Scientist: Which surface of TusB does this nanobody cover? The target comes from Gammaproteobacteria.

The target sequence is: MTLHLVTASPFSSPALEQCLAQLGDKDGILLLEDGVYALNAPSWQRRLNALNQPVYVLQSDCLARGMGESPALFHSVDMASVVELTLEYNNSLTWT

The starting nanobody is: EVQLVESGGGLVQAGGSLRLSCVASGILDESSLHAWYRQPPGNERDWVATILGDRLFYADSVKGRFTVSRDNAKNTLYLQMNSLEPEDTATYYCWDASNRIWGQGTLVTVSS

A model of the two together, with the target as the first chain:
């Protein structure tokens, strides 16, 4: 069980693509920093929504970028919840 | 294998300050999430502060009083605690998310 932290925009980096290529069945994805920009692309929203794995998004990073409410399909989390996720998973990887 | 060792705890009067250190035996990944937790006597462990890259996050109960930092040259995390209150009494732990390790904890007691 790996928690994947994706910090780079899919518009400027292959980070999210690379993350998906390594995604295990019991893994989770956390979008933070510029990684939250994936939610601005309907094609990325559809790909992420098709996953069986949970997708989390750091709420403060969306707000800092002027983004509206995330779709109900993605788990909006605060930093306290992010730290709890890092405790629940067996390890963490950061994709930039 | 990385190990984390907290230090700097002790007895301090309310209004006082302490600086906690968390020294890693190996290289800390600067892009990893590092956090401070505390466990008050008889209570559940509470999140205190997080450093992720150069970004800093704080629980509401400590915001404005505590500062987290990292010295990469020394592989050390710090927690500067100012304006301490009796409610800050707890064992303080550091957490490294990439290596998924805790320190042993350091006890902070704030007396009235």
């Amino acid at each position: 069980m790996t928690l994947h932290l994706v910090t780079a925009s899919p518009f400027s980096s292959p980070a999210l693509e690379q993350c998906l290529a390594q995604l295990g069945d019991k893994d989770g994805i956390l979008l933070l920093e510029d990684g939250v920009y994936a939610l601005n692309a309907p094609s990325w929203q559809r790909r992420l929504n098709a996953l069986n794995q949970p997708v989390y998004v750091l709420q403060s990073d969306c707000l800092a970028r002027g983004m509206g409410e995330s779709p109900a399909l993605f788990h909006s989390v605060d930093m306290a919840s992010v730290v709890e996720l890092t405790l629940e998973y067996n390890n963490s990887l950061t994709w930039t | 294998e990385v190990q984390l060792v907290e230090s700097g705890g002790g007895l301090v009067q309310a209004g006082g300050s302490l600086r906690l250190s968390c020294v890693a035996s190996g290289i800390l990944d600067e892009s990893s999430l590092h956090a401070w937790y505390r466990q008050p006597p008889g209570n559940e462990r509470d999140w205190v502060a997080t450093i992720l890259g150069d970004r800093l996050f704080y629980a509401d109960s400590v915001k404005g009083r505590f500062t987290v930092s990292r010295d990469n040259a020394k592989n050390t995390l710090y927690l500067q605690m100012n304006s301490l209150e009796p409610e800050d009494t707890a064992t303080y732990y550091c957490w490294d998310a990439s290596n998924r390790i805790w320190g042993q904890g350091t006890l902070v007691t704030v007396s009235s």

Colleague: It covers the target's helical stretch from Met79 to Leu87, the following Tyr89 and Asn90, and an acidic patch at Glu33 and Asp61. Numbering is sequential along each chain, without an antibody scheme. The structures and the effect of every swap come from predictions, not measurements. The template is the best design so far.

Scientist: What does p.Ala97Phe do in CDR3?

Colleague: It is predicted to be neutral, so the template stays. Alanine rests on target Thr86, and the ring also reaches target Leu3 and Ser92. Losses elsewhere may offset that: binder Ala35 leaves target Val83, and binder Tyr37 loses its hydrogen bond to target Glu84.

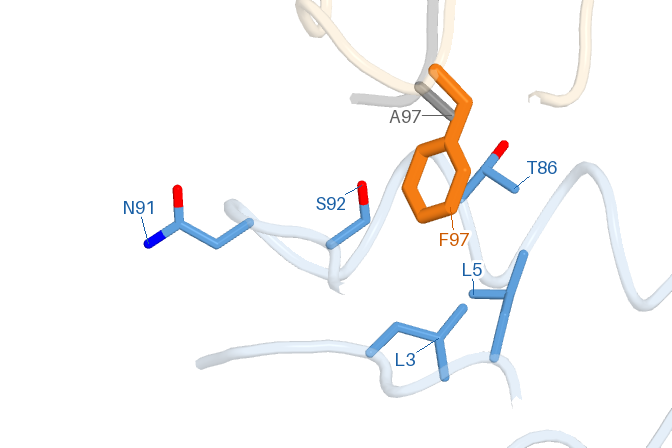
The p.Ala97Phe swap, with the old side chain gray, the new one orange, and target residues including Leu3, Thr86 and Ser92 blue. These views use one predicted model apiece and draw its polar contacts as dashes; the text goes by what most predictions agree on, which may be fewer bonds.

Scientist: And p.Arg55Tyr in CDR2 with p.Ser98Tyr in CDR3?

Colleague: That design ranks lower. In the template, Arg55 forms salt bridges with target Glu33 and Asp61, while Ser98 grazes target Asn91 and Ser92. The new design has no reliable placement, so neither tyrosine can be singled out.

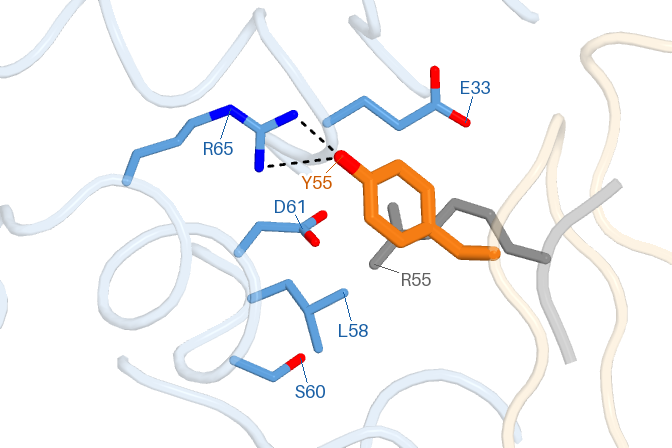
The p.Arg55Tyr swap near target Glu33, Asp61 and Arg65.

Scientist: What about p.Thr50Met in CDR2?

Colleague: It is disfavored by the calculation. Threonine sits against target Met79. A longer side chain may not fit there, but the predicted arrangement is too uncertain to show it.

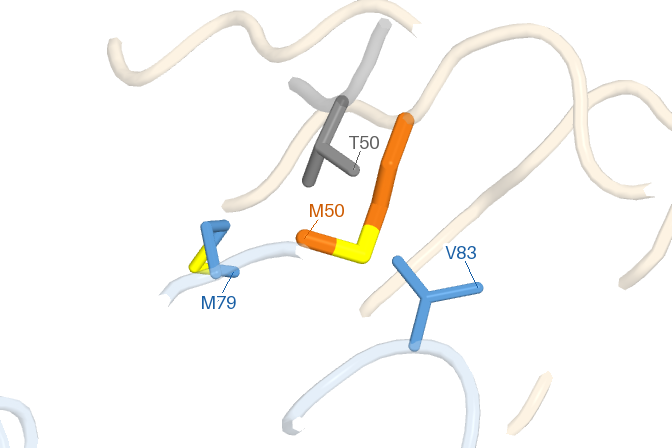
The p.Thr50Met swap beside target Met79 and Val83.

Scientist: How does p.Arg100Leu fare in CDR3?

Colleague: It is computed to be unfavorable. Arginine lies against target Tyr89 and Asn90 and hydrogen-bonds to their backbone and that of Leu87. Leucine cannot be placed with confidence, but its side chain has no donor for such bonds, which may be the cost.

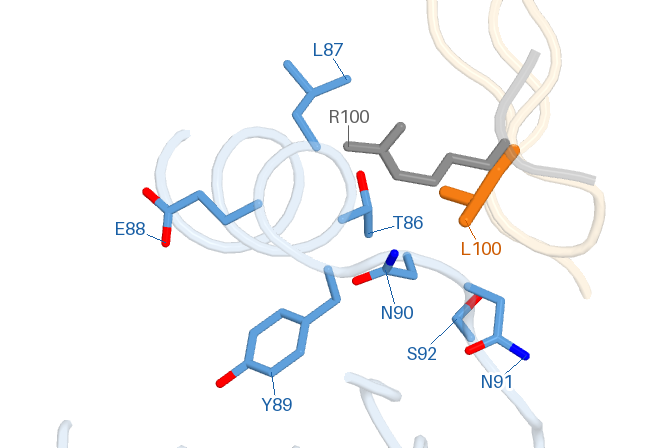
The p.Arg100Leu swap with target Leu87, Tyr89 and Asn90.

Scientist: And p.Arg100Lys?

Colleague: It ranks about level with the template and is not kept. Lysine still lies against target Tyr89 and Asn90 and bonds to the backbone of Leu87 and Tyr89. Losing the Asn90 bond, along with binder Arg55's packing against target Glu33, appears tolerable.

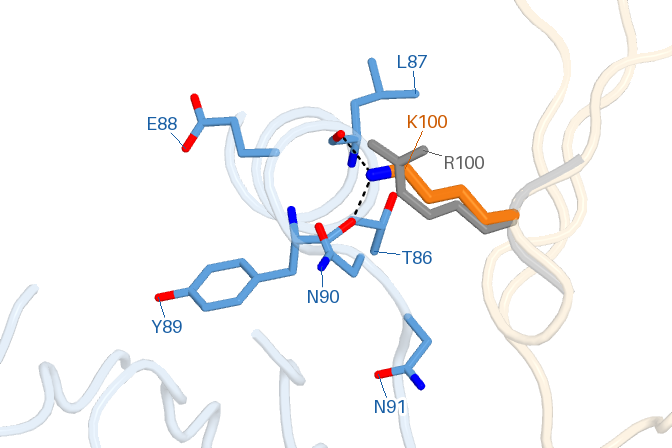
The p.Arg100Lys swap with target Leu87, Tyr89 and Asn90.

Scientist: What about p.Arg100Tyr?

Colleague: The calculation favors it, and it becomes the template. Tyrosine keeps the bond to target Leu87's backbone and lies against Leu87, Tyr89 and Asn90. Binder Ala97 gains a backbone-to-backbone hydrogen bond with target Ser92, although binder Ala35's contact and Tyr37's hydrogen bond go. A ring with a polar tip plausibly supplies both broad packing and a donor.

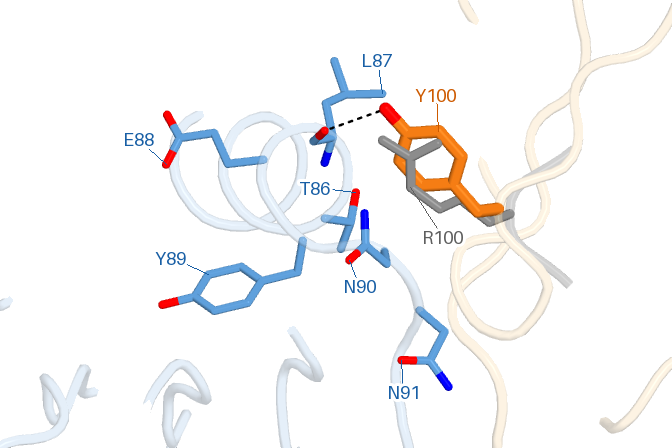
The p.Arg100Tyr swap with target Leu87, Tyr89 and Asn90.

Scientist: What happens with p.Leu52Ile and p.Phe57Tyr together in CDR2?

Colleague: The design ranks far higher, and both swaps are carried forward. Like phenylalanine, Tyr57 touches target Met79, but it adds packing against target Leu58 and a hydrogen bond to Asp61. Binder residue 52 shifts from brushing target Leu5 and Leu32 to brushing Leu32 and Glu33. Binder Leu33 and Ala35 settle against target Leu5 and Val83, respectively, while binder Arg55 loses its salt bridge to target Glu33. A hydroxyl meeting a carboxylate is an attractive explanation, but neither swap is tested alone.

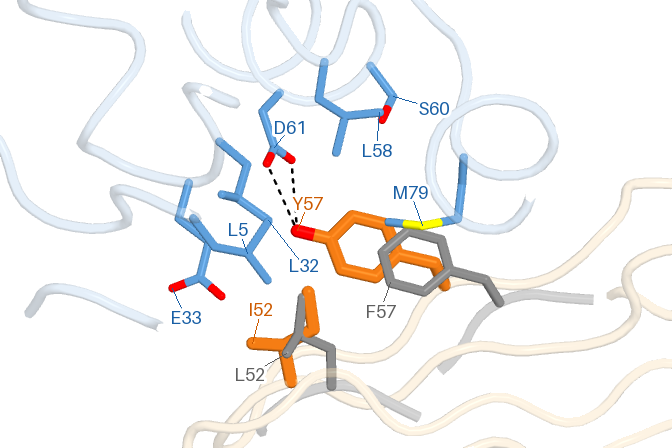
The p.Phe57Tyr and p.Leu52Ile swaps among target Leu32, Glu33, Leu58, Asp61 and Met79.

Scientist: And p.Gly53Val, in the same loop?

Colleague: It is predicted to be beneficial and joins the template. Neither residue touches the target consistently, so the contacts don't explain it. Valine might restrict a loop that glycine leaves flexible.

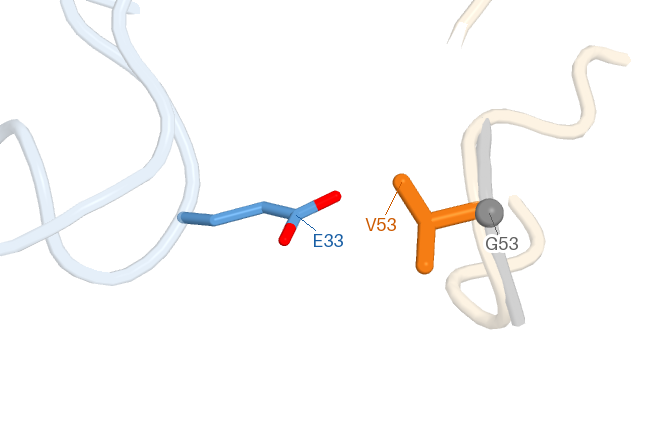
The p.Gly53Val swap with target Glu33.

Scientist: What about p.Ser32Thr in CDR1 with p.Ser98Arg?

Colleague: The pair is computed to be neutral, and the template stands. Either residue at binder position 32 only skims target Thr94. Ser98's side chain bonds to the backbone of target Ser92, whereas Arg98 bonds to that residue through its own backbone, perhaps an even trade.

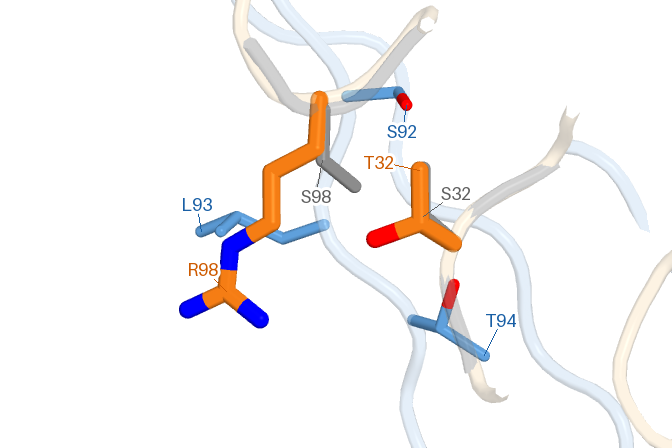
The p.Ser98Arg and p.Ser32Thr swaps along target Ser92, Leu93 and Thr94.

Scientist: How does p.Ser98Thr compare?

Colleague: It ranks about the same and is not adopted. Threonine also carries a hydroxyl and preserves the bond to target Ser92's backbone. Its extra methyl finds no new contact.

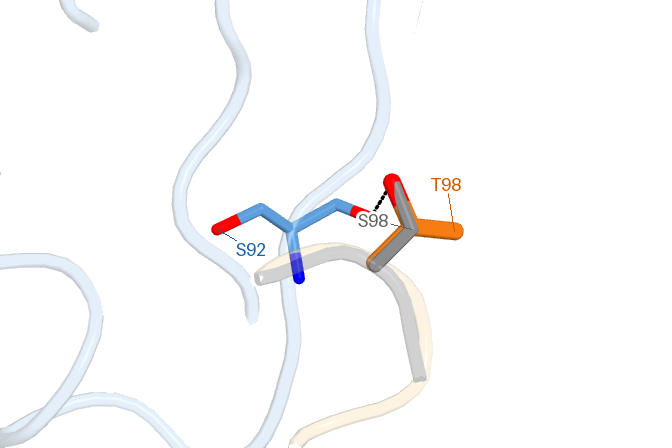
The p.Ser98Thr swap beside target Ser92.

Scientist: What does p.Thr50Met do on this template?

Colleague: It is strongly disfavored by the calculation. Methionine keeps the contact with target Met79 and reaches Val83, but binder Ala35 loses its own contact there. Binder Trp47 also leaves target Ala80, and binder Tyr57 loses its bond to target Asp61. The longer side chain seems to crowd its neighbors off the target, which would fit its earlier result too.

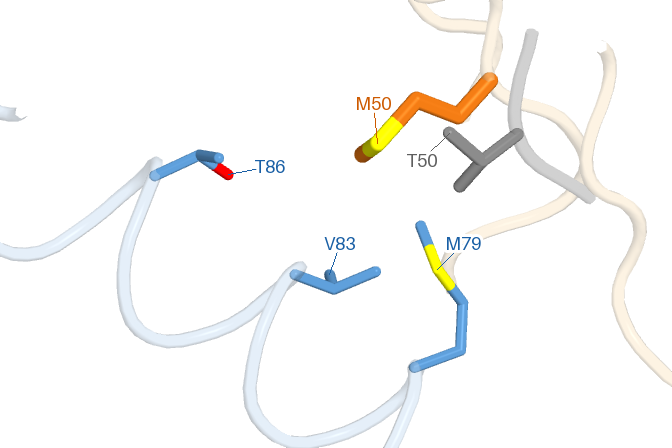
The p.Thr50Met swap with target Met79, Val83 and Thr86.

Scientist: And p.Ser98Arg on its own?

Colleague: It is predicted to be neutral, leaving the template as it is. Again a bond from the binder's backbone to target Ser92 replaces the side-chain bond. Binder Arg55 loses its salt bridge to target Asp61 at no evident cost.

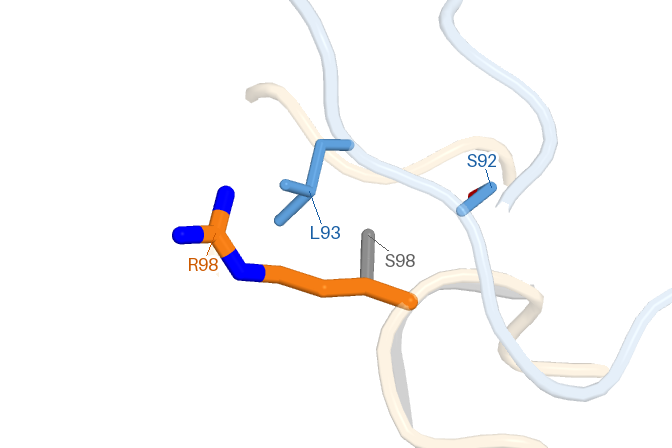
The p.Ser98Arg swap beside target Ser92 and Leu93.

Scientist: What about p.Leu33Met in CDR1?

Colleague: That is predicted to be deleterious. Leucine meets target Leu5 on a strand, whereas methionine turns to Val82, Val83 and Thr86 on the target helix. Binder Ala35 loses target Val83, and binder Arg55 its bridge to target Asp61. The helix contacts apparently don't repay what is given up.

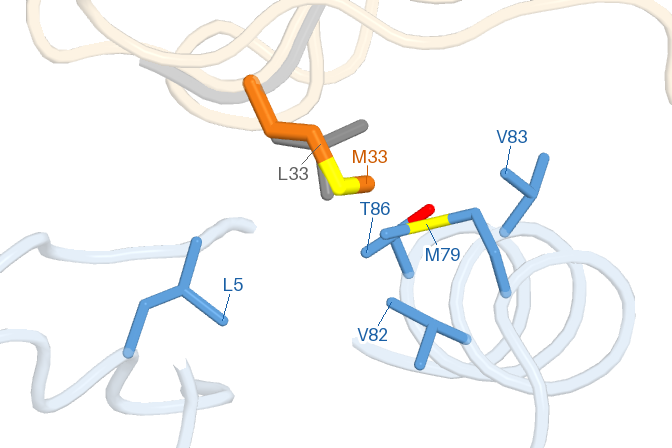
The p.Leu33Met swap among target Leu5, Val82, Val83 and Thr86.

Scientist: And p.Ser32Glu with p.Tyr100Phe?

Colleague: This design ranks lower. Where serine only skims target Thr94, Glu32 hydrogen-bonds to its backbone and side chain. Phe100 keeps the ring's packing but cannot bond to target Leu87's backbone. Binder Ala35's contact and Ser98's bond to target Ser92 also disappear. The missing hydroxyl would fit the other results at position 100, though the glutamate may contribute.

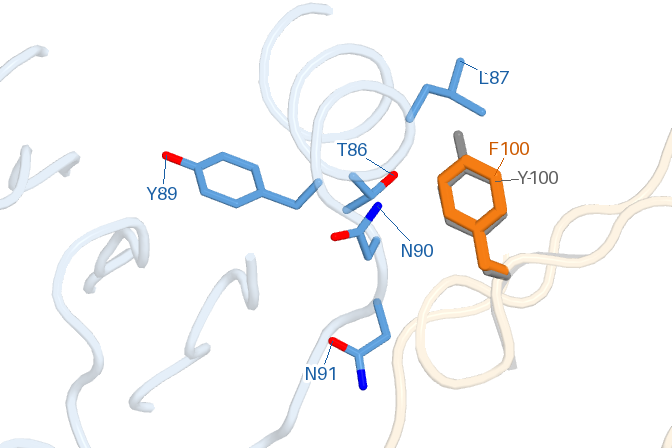
The p.Tyr100Phe swap with target Leu87, Tyr89 and Asn90.

Scientist: What does p.Arg55Ala do?

Colleague: It is computed to be favorable and enters the template. Alanine gives up the salt bridge with target Asp61 but still touches target Glu33, to which binder Tyr57 gains a hydrogen bond. Trimming the arginine may give that tyrosine better access to the acidic patch.

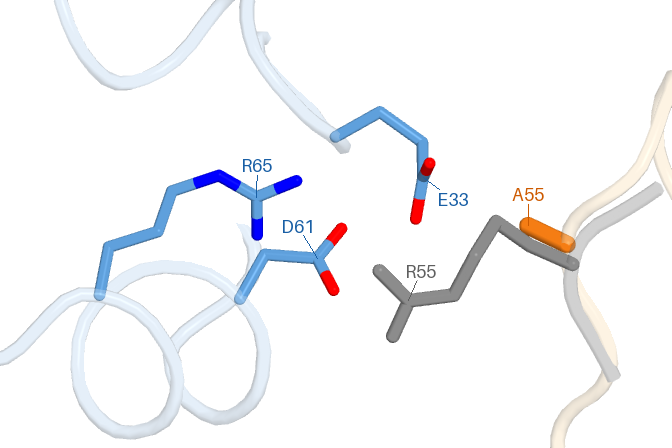
The p.Arg55Ala swap near target Glu33, Asp61 and Arg65.

Scientist: How about p.Ala97Arg with p.Ser98Glu?

Colleague: The pair ranks far lower. In the template, Ala97 rests on target Thr86, and both it and Ser98 hydrogen-bond with target Ser92. No dependable arrangement emerges for the new design. Long, charged side chains might disrupt that close approach to the strand, but their effects can't be separated.

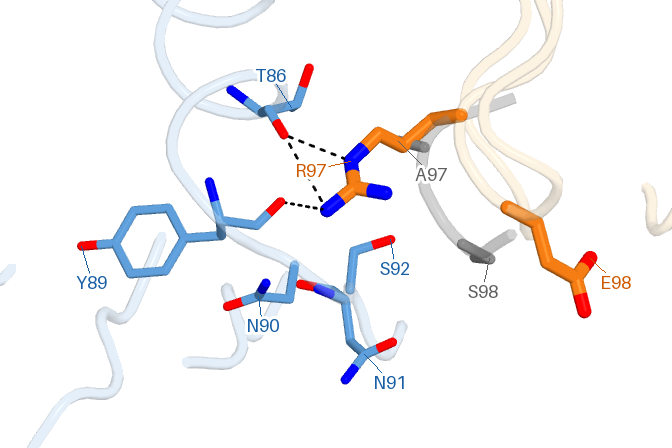
The p.Ala97Arg and p.Ser98Glu swaps near target Thr86, Asn91 and Ser92.

Scientist: And p.Ser98Thr on the current template?

Colleague: It is again computed to be neutral and is left out. The hydroxyl still bonds to target Ser92's backbone, although the bond from the binder residue's own backbone is lost.

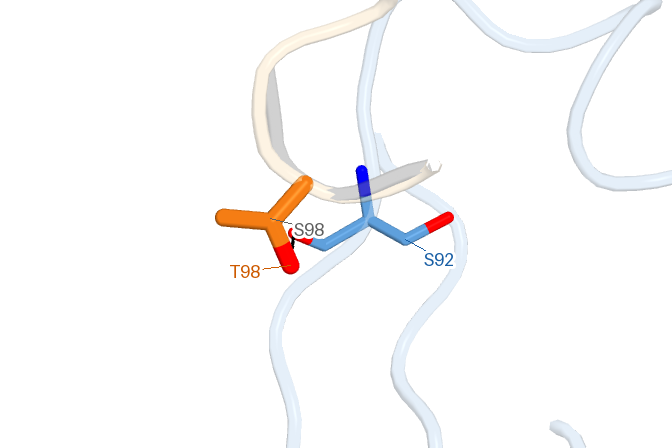
The p.Ser98Thr swap with target Ser92.

Scientist: What about p.Ser32Gly?

Colleague: The calculation neither favors nor disfavors it, so the template holds. Glycine, like serine, hardly meets target Thr94. Binder Tyr37 gains packing against target Val83 and a bond to Glu84, while binder Ser98 loses its bonds to target Ser92. These changes may cancel.

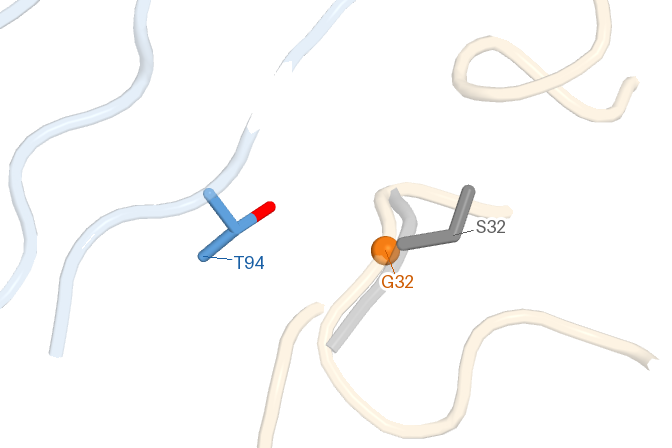
The p.Ser32Gly swap beside target Thr94.

Scientist: Which design comes out best overall?

Colleague: The one carrying p.Leu52Ile, p.Gly53Val, p.Arg55Ala, p.Phe57Tyr and p.Arg100Tyr. It ranks far higher than the start, and its interface is predicted with confidence.

Its sequence is: EVQLVESGGGLVQAGGSLRLSCVASGILDESSLHAWYRQPPGNERDWVATIIVDALYYADSVKGRFTVSRDNAKNTLYLQMNSLEPEDTATYYCWDASNYIWGQGTLVTVSS

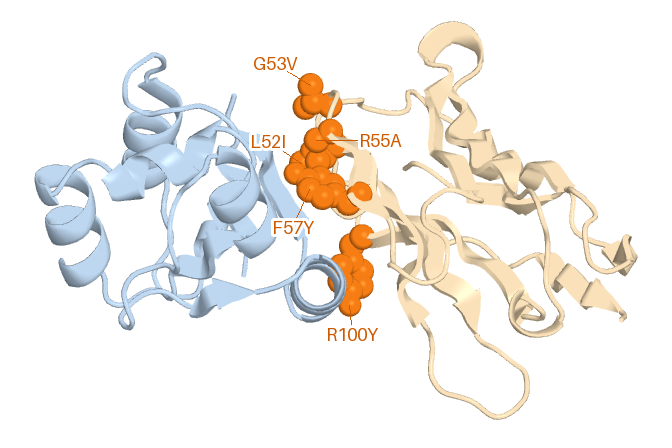
The whole final complex, with the target pale blue, the binder pale orange, and side chains that differ from the start as orange spheres.

Scientist: So what does this target want from a binder?

Colleague: The predictions favor a close, largely nonpolar cover over the target helix. Binder Trp47 lies across target Met79, Ala80 and Val83, with compact Ala35 and Thr50 alongside. Binder Trp95 and Trp102 meet target Leu87, and Trp95 also bonds to target Thr86. Binder Leu33 reaches target Leu5, and binder Arg45 pairs with target Glu84.

Around that core, they favor rings that can also donate a hydrogen bond: binder Tyr100 at target Leu87's backbone, and Tyr57, introduced together with Ile52, at target Glu33 and Asp61. In CDR2, valine ranks above glycine at 53, and alanine above arginine at 55 despite the nearby acids. Binder Ala97 and Ser98 hold the target strand at Ser92, and position 98 tolerates threonine or arginine.

The calculations argue against methionine at binder positions 33 and 50, the Arg97 and Glu98 pair, tyrosines together at 55 and 98, and probably a side chain without a donor at 100. Added contacts tend not to help the prediction when neighboring residues lose theirs.